The target is the head-tail joining protein.

Target sequence: MNAGAFTHRLVFLKAVKTQSASGAVKEELVESFRSRAYLRTLRPTYDKDGLQAREVVDTSAVVFVVRADKRLSASGWLRFNGALYRIVLLQPMLDRTVQVTARFVDE

Starting minibinder sequence: MTVEEAMERLKYGPLNMADHMEAEDTIAENENPDIEKLEEAVELLEEKLEELEKLIEENKDKGEEYLEFRRDFARIIKFNIKEFKERIEKLKNQ

This is the structural model for those sequences.
Amino acid sequence: MNAGAFTHRLVFLKAVKTQSASGAVKEELVESFRSRAYLRTLRPTYDKDGLQAREVVDTSAVVFVVRADKRLSASGWLRFNGALYRIVLLQPMLDRTVQVTARFVDE
Amino acid sequence: MTVEEAMERLKYGPLNMADHMEAEDTIAENENPDIEKLEEAVELLEEKLEELEKLIEENKDKGEEYLEFRRDFARIIKFNIKEFKERIEKLKNQ
Repeated sequence: MNAGAFTHRLVFLKAVKTQSASGAVKEELVESFRSRAYLRTLRPTYDKDGLQAREVVDTSAVVFVVRADKRLSASGWLRFNGALYRIVLLQPMLDRTVQVTARFVDE
Repeated sequence: MTVEEAMERLKYGPLNMADHMEAEDTIAENENPDIEKLEEAVELLEEKLEELEKLIEENKDKGEEYLEFRRDFARIIKFNIKEFKERIEKLKNQ
């Protein structure tokens, strides 16, 4: 796994509901679209007390910059290096780009 | 998008982050790169990086959100320049 690479091809997922033969409703994640993305390294931020721990402690979060796409959803998921992440924030930026914040999901 | 379209965008297109990302990604994902095209892409990106760095300097009063955005744009250009240069060296050493 090349976890240190700056660029990645992300697979964005959406939930779809299916019904089993027994009538139970299941939720499955299916691919919505793919996009190349640029990993934004969360740099330590030193405040006046020299604390940086909050950003370092949240090692389960990743931040990407992607091109804007109408299929992006704040309630969606993405797959990064084989691992599943839940999108927690979409922040539109200038020049038709979006910052995507996602948190690792243990599956 | 074709590599030819991407090169035209880098040469003639506006300094727009999404447009640049699409062109750079197209060139990066080309599995059969031409060394001359990669060298031209590096030259175009270096020119655009200079333009962007001037823009950042001239607009220091636009606030930190604007500046961080433009610096992110510059960081992506720098990364792709480095990647393309490394790829050129690999192709020359085949």

All structures and binding changes described here are computational predictions, not laboratory measurements.

## Variant 1: D25→Y/I76→V

Binder D25, in helix 2, forms salt bridges with target R36 and R67 and a hydrogen bond to Y38, while binder I76, in helix 4, rests against target F6 and Y38. The double mutant underperforms badly in silico, and no reliable complex emerges. Lost charge pairing and a smaller hydrophobic side chain are both plausible causes, but this variant cannot separate them.

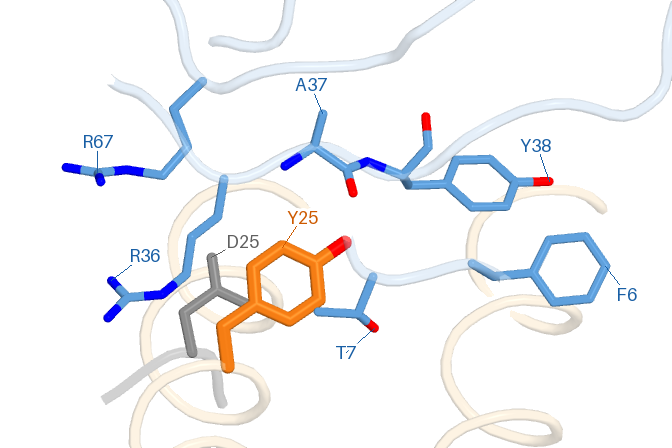
D25→Y near target R36, Y38 and R67, with the old side chain in gray, the new one in orange and target residues in blue. Here and below, any dashes link polar atoms that lie close in one sampled model; the text counts only contacts that most of the models share.

## Variant 2: F69→L

Binder F69, in helix 4, lies against target M93, L94 and D95. With leucine here, the design is predicted to bind worse. L69 still meets M93 and L94 but no longer reaches D95, suggesting that the broad aromatic ring covers this patch better.

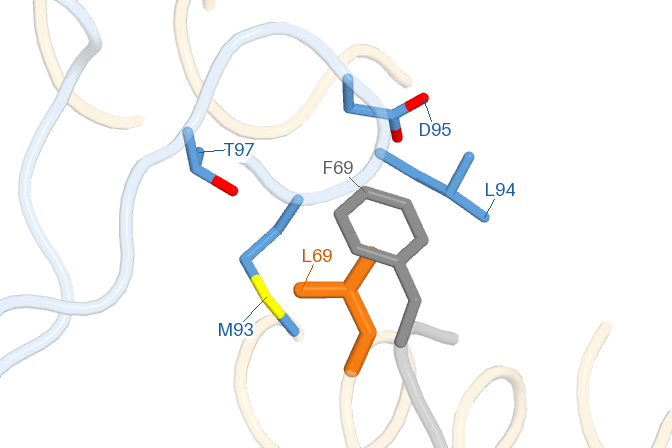
F69→L beside target M93, L94 and D95.

## Variant 3: D25→R/R75→K

This variant reverses the charge of binder D25, the partner of target R36 and R67, and replaces binder R75, which touches target F6 and lies near the like-charged R40. The predicted effect is strongly negative. The binder's placement becomes uncertain, plausibly because R25 would face other arginines, although R75→K may contribute.

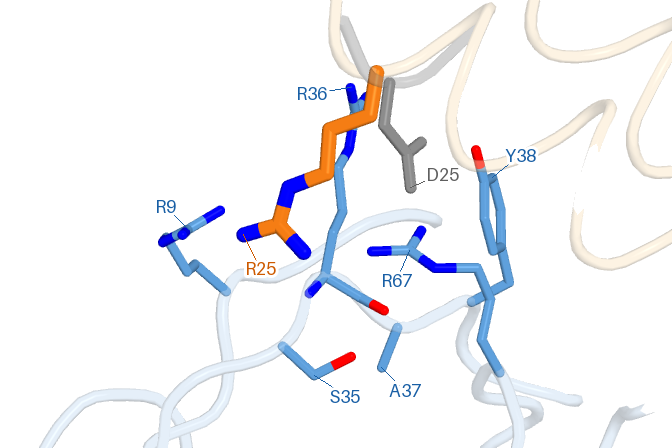
D25→R overlaid on the earlier design's pose, near target R36, Y38 and R67.

## Variant 4: D19→E/R75→L

Binder D19, in helix 2, forms a salt bridge with target R96, and binder R75 sits by target F6 and R40. The variant underperforms in silico. E19 only grazes R96, and L75 makes no consistent contact. Either loss could explain the decline, which new salt bridges to target R36 and R43 do not offset.

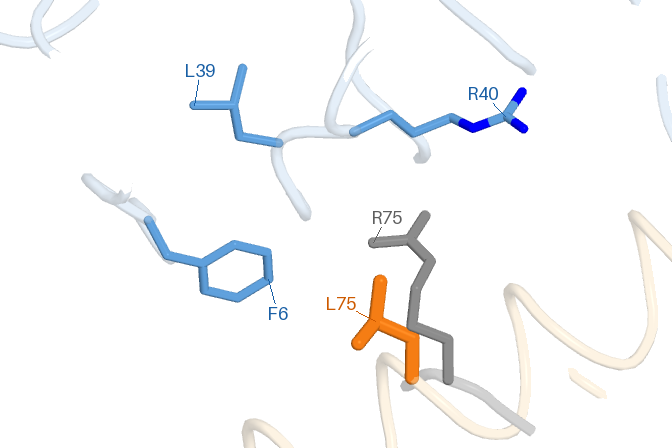
R75→L near target F6, L39 and R40.

## Variant 5: A18→G

Binder A18, early in helix 2, touches target R67 and R96 and makes a backbone-to-backbone hydrogen bond with D95. The glycine variant is predicted to bind better and becomes the best design so far. G18 keeps the hydrogen bond but gives up the arginine contacts. Elsewhere, binder E83 gains a salt bridge with target R36, and binder Y66 leaves target L94. Removing the methyl group may let the backbone settle more comfortably against the target's loop.

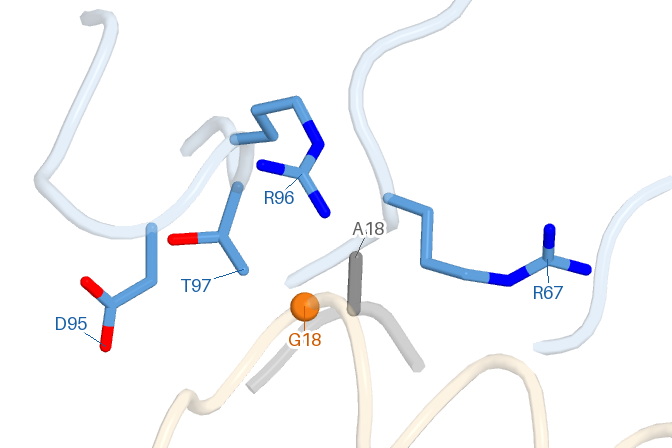
A18→G beside target R67, D95 and R96.

## Variant 6: M21→F/E24→V

In helix 2, binder M21 nestles against target Y38, V66 and R67, whereas binder E24 only brushes Y38. The pair of mutations performs far worse in silico than the best design so far, yielding no dependable pose. A rigid ring may not fit where flexible methionine does, though a cost from valine, a poor helix former, cannot be excluded.

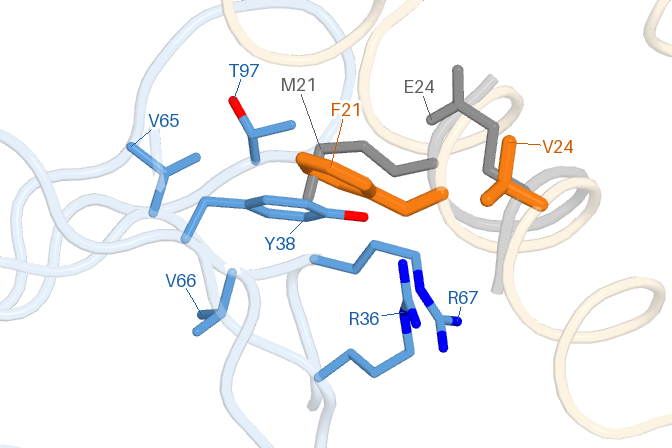
M21→F/E24→V overlaid on the earlier design's pose, near target Y38, V65, V66 and R67.

## Variant 7: M21→L

Here binder M21 alone is replaced, at its site against target Y38, V66 and R67. Predicted binding is much worse. L21 retains only R67, and the salt bridge from binder E29 to target R9 disappears. Hydrophobicity alone seems insufficient: the site probably needs methionine's long, unbranched shape.

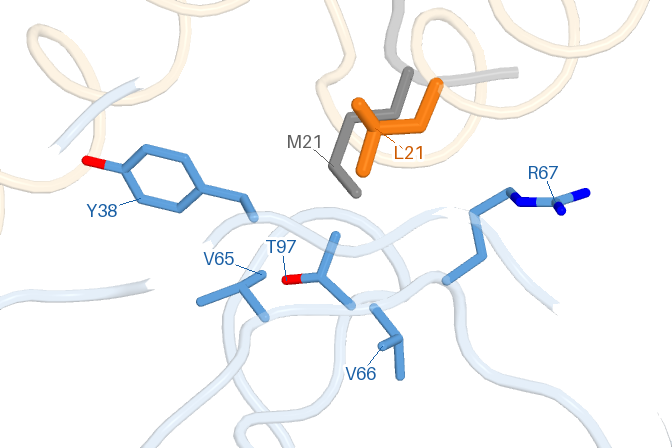
M21→L near target Y38, V66 and R67.

## Variant 8: M17→F/R71→E

Binder M17, in helix 2, contacts target D95 and T97 and hydrogen-bonds to D95 through its backbone. Binder R71, in helix 4, lies near the like-charged target R43. The variant underperforms by a wide margin in silico. F17 keeps D95 but trades T97 for Y38, and E71 finds no stable partner. The binder shifts, breaking the salt bridge from its D25 to target R67. The bulkier ring may force this movement, but neither mutation is tested alone.

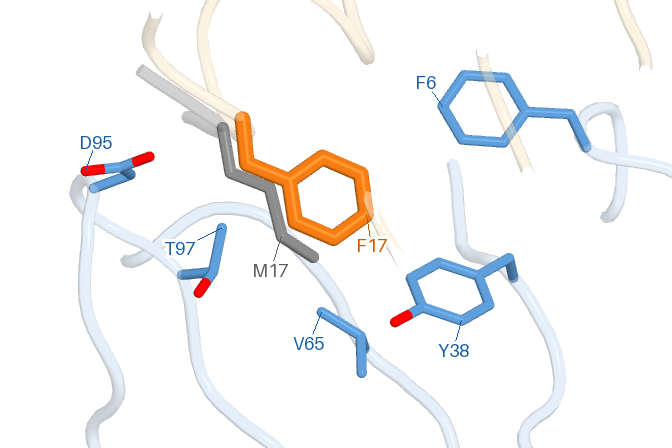
M17→F near target Y38, D95 and T97.

## Variant 9: M7→L/N16→D

Binder M7, in helix 1, has no lasting contact with the target, while binder N16, in the loop before helix 2, touches target D95. The predicted effect is positive, and both mutations join A18→G in the best design so far. L7 stays out of the interface. D16 forms a salt bridge with target R96 but also brings its charge close to D95, and the salt bridges of binder E29 and R70 are lost. The new charge pair may help, or L7 may act through the binder's fold.

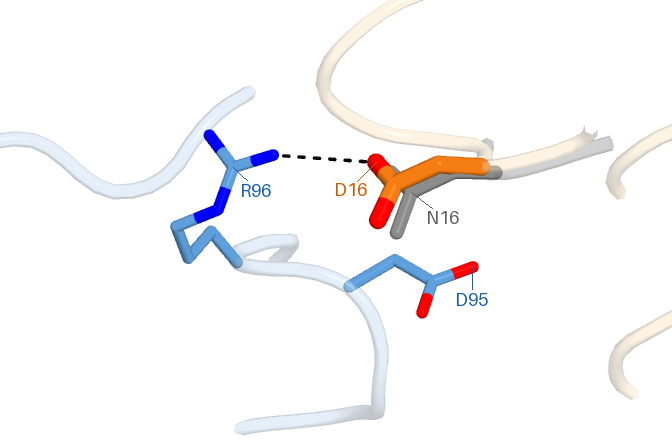
N16→D beside target D95 and R96.

## Variant 10: D25→Y

Binder D25, which pairs with target R36 and R67 and hydrogen-bonds to Y38, now changes on its own. The design is predicted to bind far worse. Y25 merely leans on R36, and neighboring binder contacts rearrange, with M21 losing target R67. In keeping with variants 1 and 3, a compact negative side chain appears essential between these arginines.

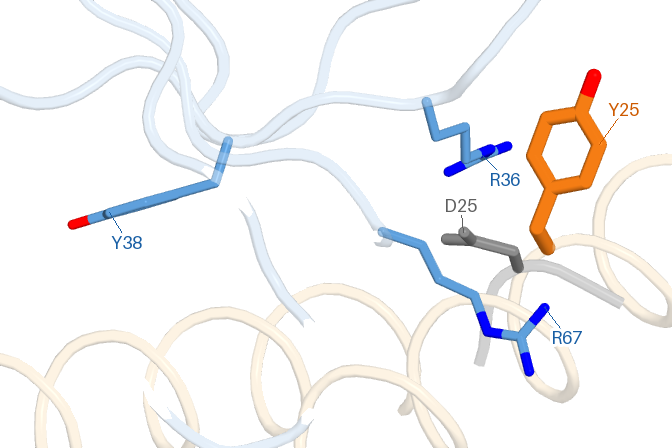
D25→Y among target R36, Y38 and R67.

## Variant 11: E29→Q/D72→T

Binder E29, in helix 2, touches target R36, and binder D72, in helix 4, forms a salt bridge with target R40. Replacing both has a large negative predicted effect and leaves the complex poorly defined. Each mutation removes a negative charge facing an arginine-rich surface, a likely cost whose division between them is unknown.

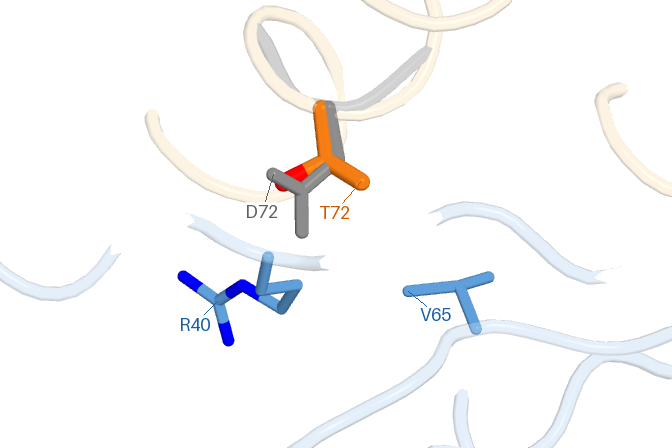
D72→T overlaid on the earlier design's pose, near target R40 and V65.

## Variant 12: M21→L/F69→A

Binder M21 contacts target Y38, V65, V66 and R67, and binder F69 covers target M93, L94 and D95. This combination strongly underperforms in silico. L21 loses both valines, and A69 retains only a faint contact with L94. Both hydrophobic patches are probably underfilled, consistent with variants 2 and 7.

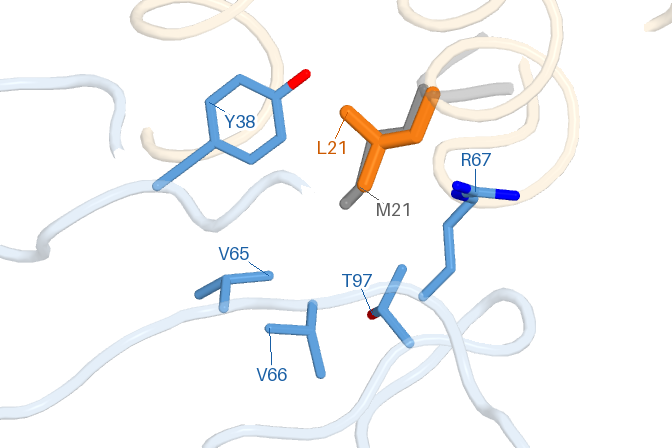
M21→L near target Y38, V65, V66 and R67.

## Variant 13: F69→L/E83→M

Binder F69 spans target M93 to D95, while binder E83, farther along helix 4, hydrogen-bonds to target T7 and pairs with R36. Binding is predicted to be much worse. L69 again misses D95, and M83 scarcely reaches R36. The drop exceeds that of F69→L alone, hinting that the glutamate matters, although the two variants come from different parent designs.

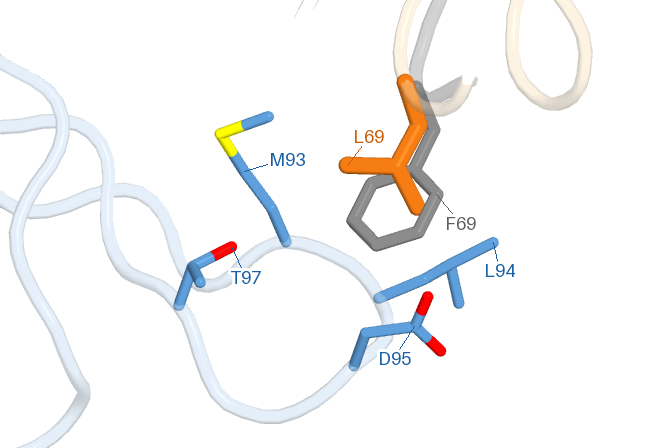
F69→L against target M93, L94 and D95.

## Variant 14: L15→M/F69→V

Binder L15, in the loop before helix 2, makes no regular target contact, whereas binder F69 rests on target M93, L94 and D95. The variant falls far below the best design so far in silico. M15 only skims D95, and V69 keeps just M93 and L94. A smaller side chain at position 69 is again the likely liability, though L15→M is not isolated.

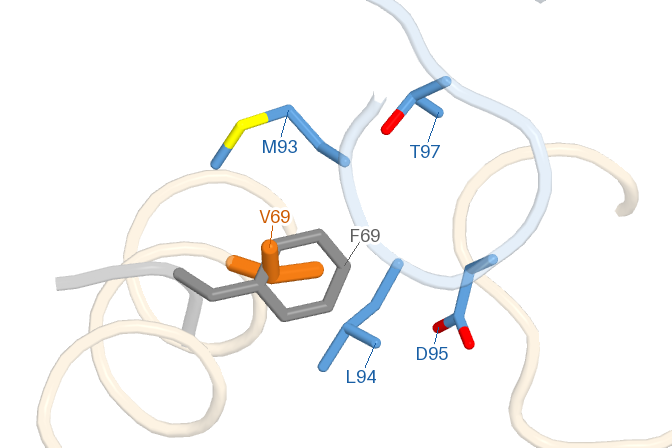
F69→V beside target M93, L94 and D95.

## Variant 15: D16→L/F69→L

Binder D16 touches target D95 and pairs with R96, and binder F69 meets the same stretch at M93 to D95. The predicted effect is negative. L16 touches D95 without the salt bridge, and L69 loses D95. F69→L is already unfavorable by itself, so the result says little about position 16.

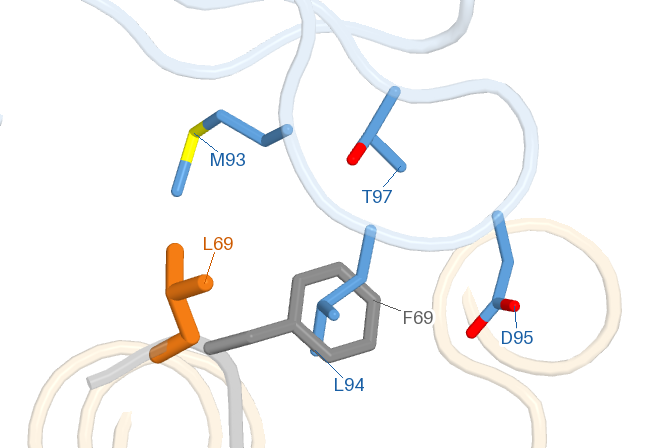
F69→L near target M93, L94 and D95.

## Variant 16: F79→L/K82→E

In helix 4, binder F79 lies against target F6 and T7, and binder K82 has no persistent contact. The variant outperforms the best design so far in silico, and both mutations are carried forward. L79 contacts A3 and F6, and E82 lightly touches A3. Binder E29 regains target R9, and binder R75 hydrogen-bonds to the backbone of target L39, although binder E83 loses T7. Leucine may fit the target's N-terminal helix better, and glutamate may suit the positive surface, but their contributions are not separable.

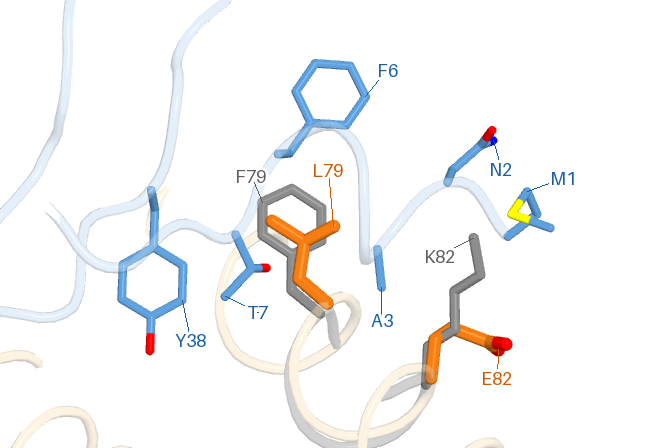
F79→L/K82→E near target A3, F6 and T7.

## Variant 17: D16→N

This mutation restores the original residue at binder position 16, where aspartate pairs with target R96 and lies near D95. Predicted binding is essentially unchanged, so D16 is retained. N16 keeps only the D95 contact. Attraction to R96 and repulsion from D95 may roughly cancel, which cautions against crediting N16→D for the gain in variant 9.

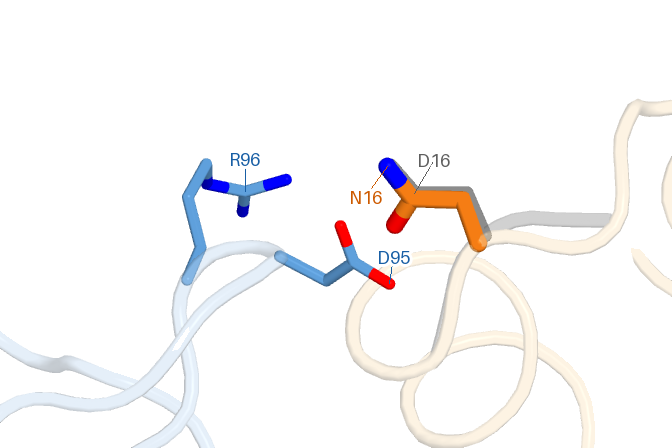
D16→N next to target D95 and R96.

## Overall best design

Variant 16 is the overall best, carrying M7→L/N16→D/A18→G/F79→L/K82→E. It is predicted to bind far better than the starting design, with a confidently modelled interface.

Final sequence: MTVEEALERLKYGPLDMGDHMEAEDTIAENENPDIEKLEEAVELLEEKLEELEKLIEENKDKGEEYLEFRRDFARIIKLNIEEFKERIEKLKNQ

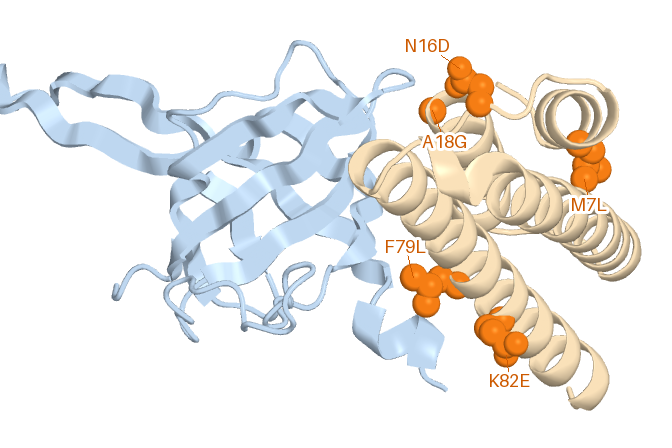
The final complex, with the target in pale blue, the binder in pale orange and side chains that differ from the start as orange spheres.

## What the target favors

The predictions favor a binder whose helices 2 and 4 combine closely fitted hydrophobic side chains with acidic residues facing the target's arginines. The clearest preferences are for binder D25 between target R36 and R67, binder M21 against target Y38 and V65 to R67, and binder F69 over target M93 to D95. At binder position 18, glycine is preferred to alanine and preserves the backbone hydrogen bond to target D95.

Evidence from paired mutations is less direct. It supports binder L79 with E82 near the target's N-terminal helix, and keeping M17, D19 and the acidic E29, D72 and E83. Binder position 16 accepts aspartate or asparagine about equally.

The changes to avoid, according to the predictions, are a bulky or positive residue at binder position 25, a branched or aromatic replacement for M21, a smaller side chain at 69, and the removal of acidic residues that face the target's arginines.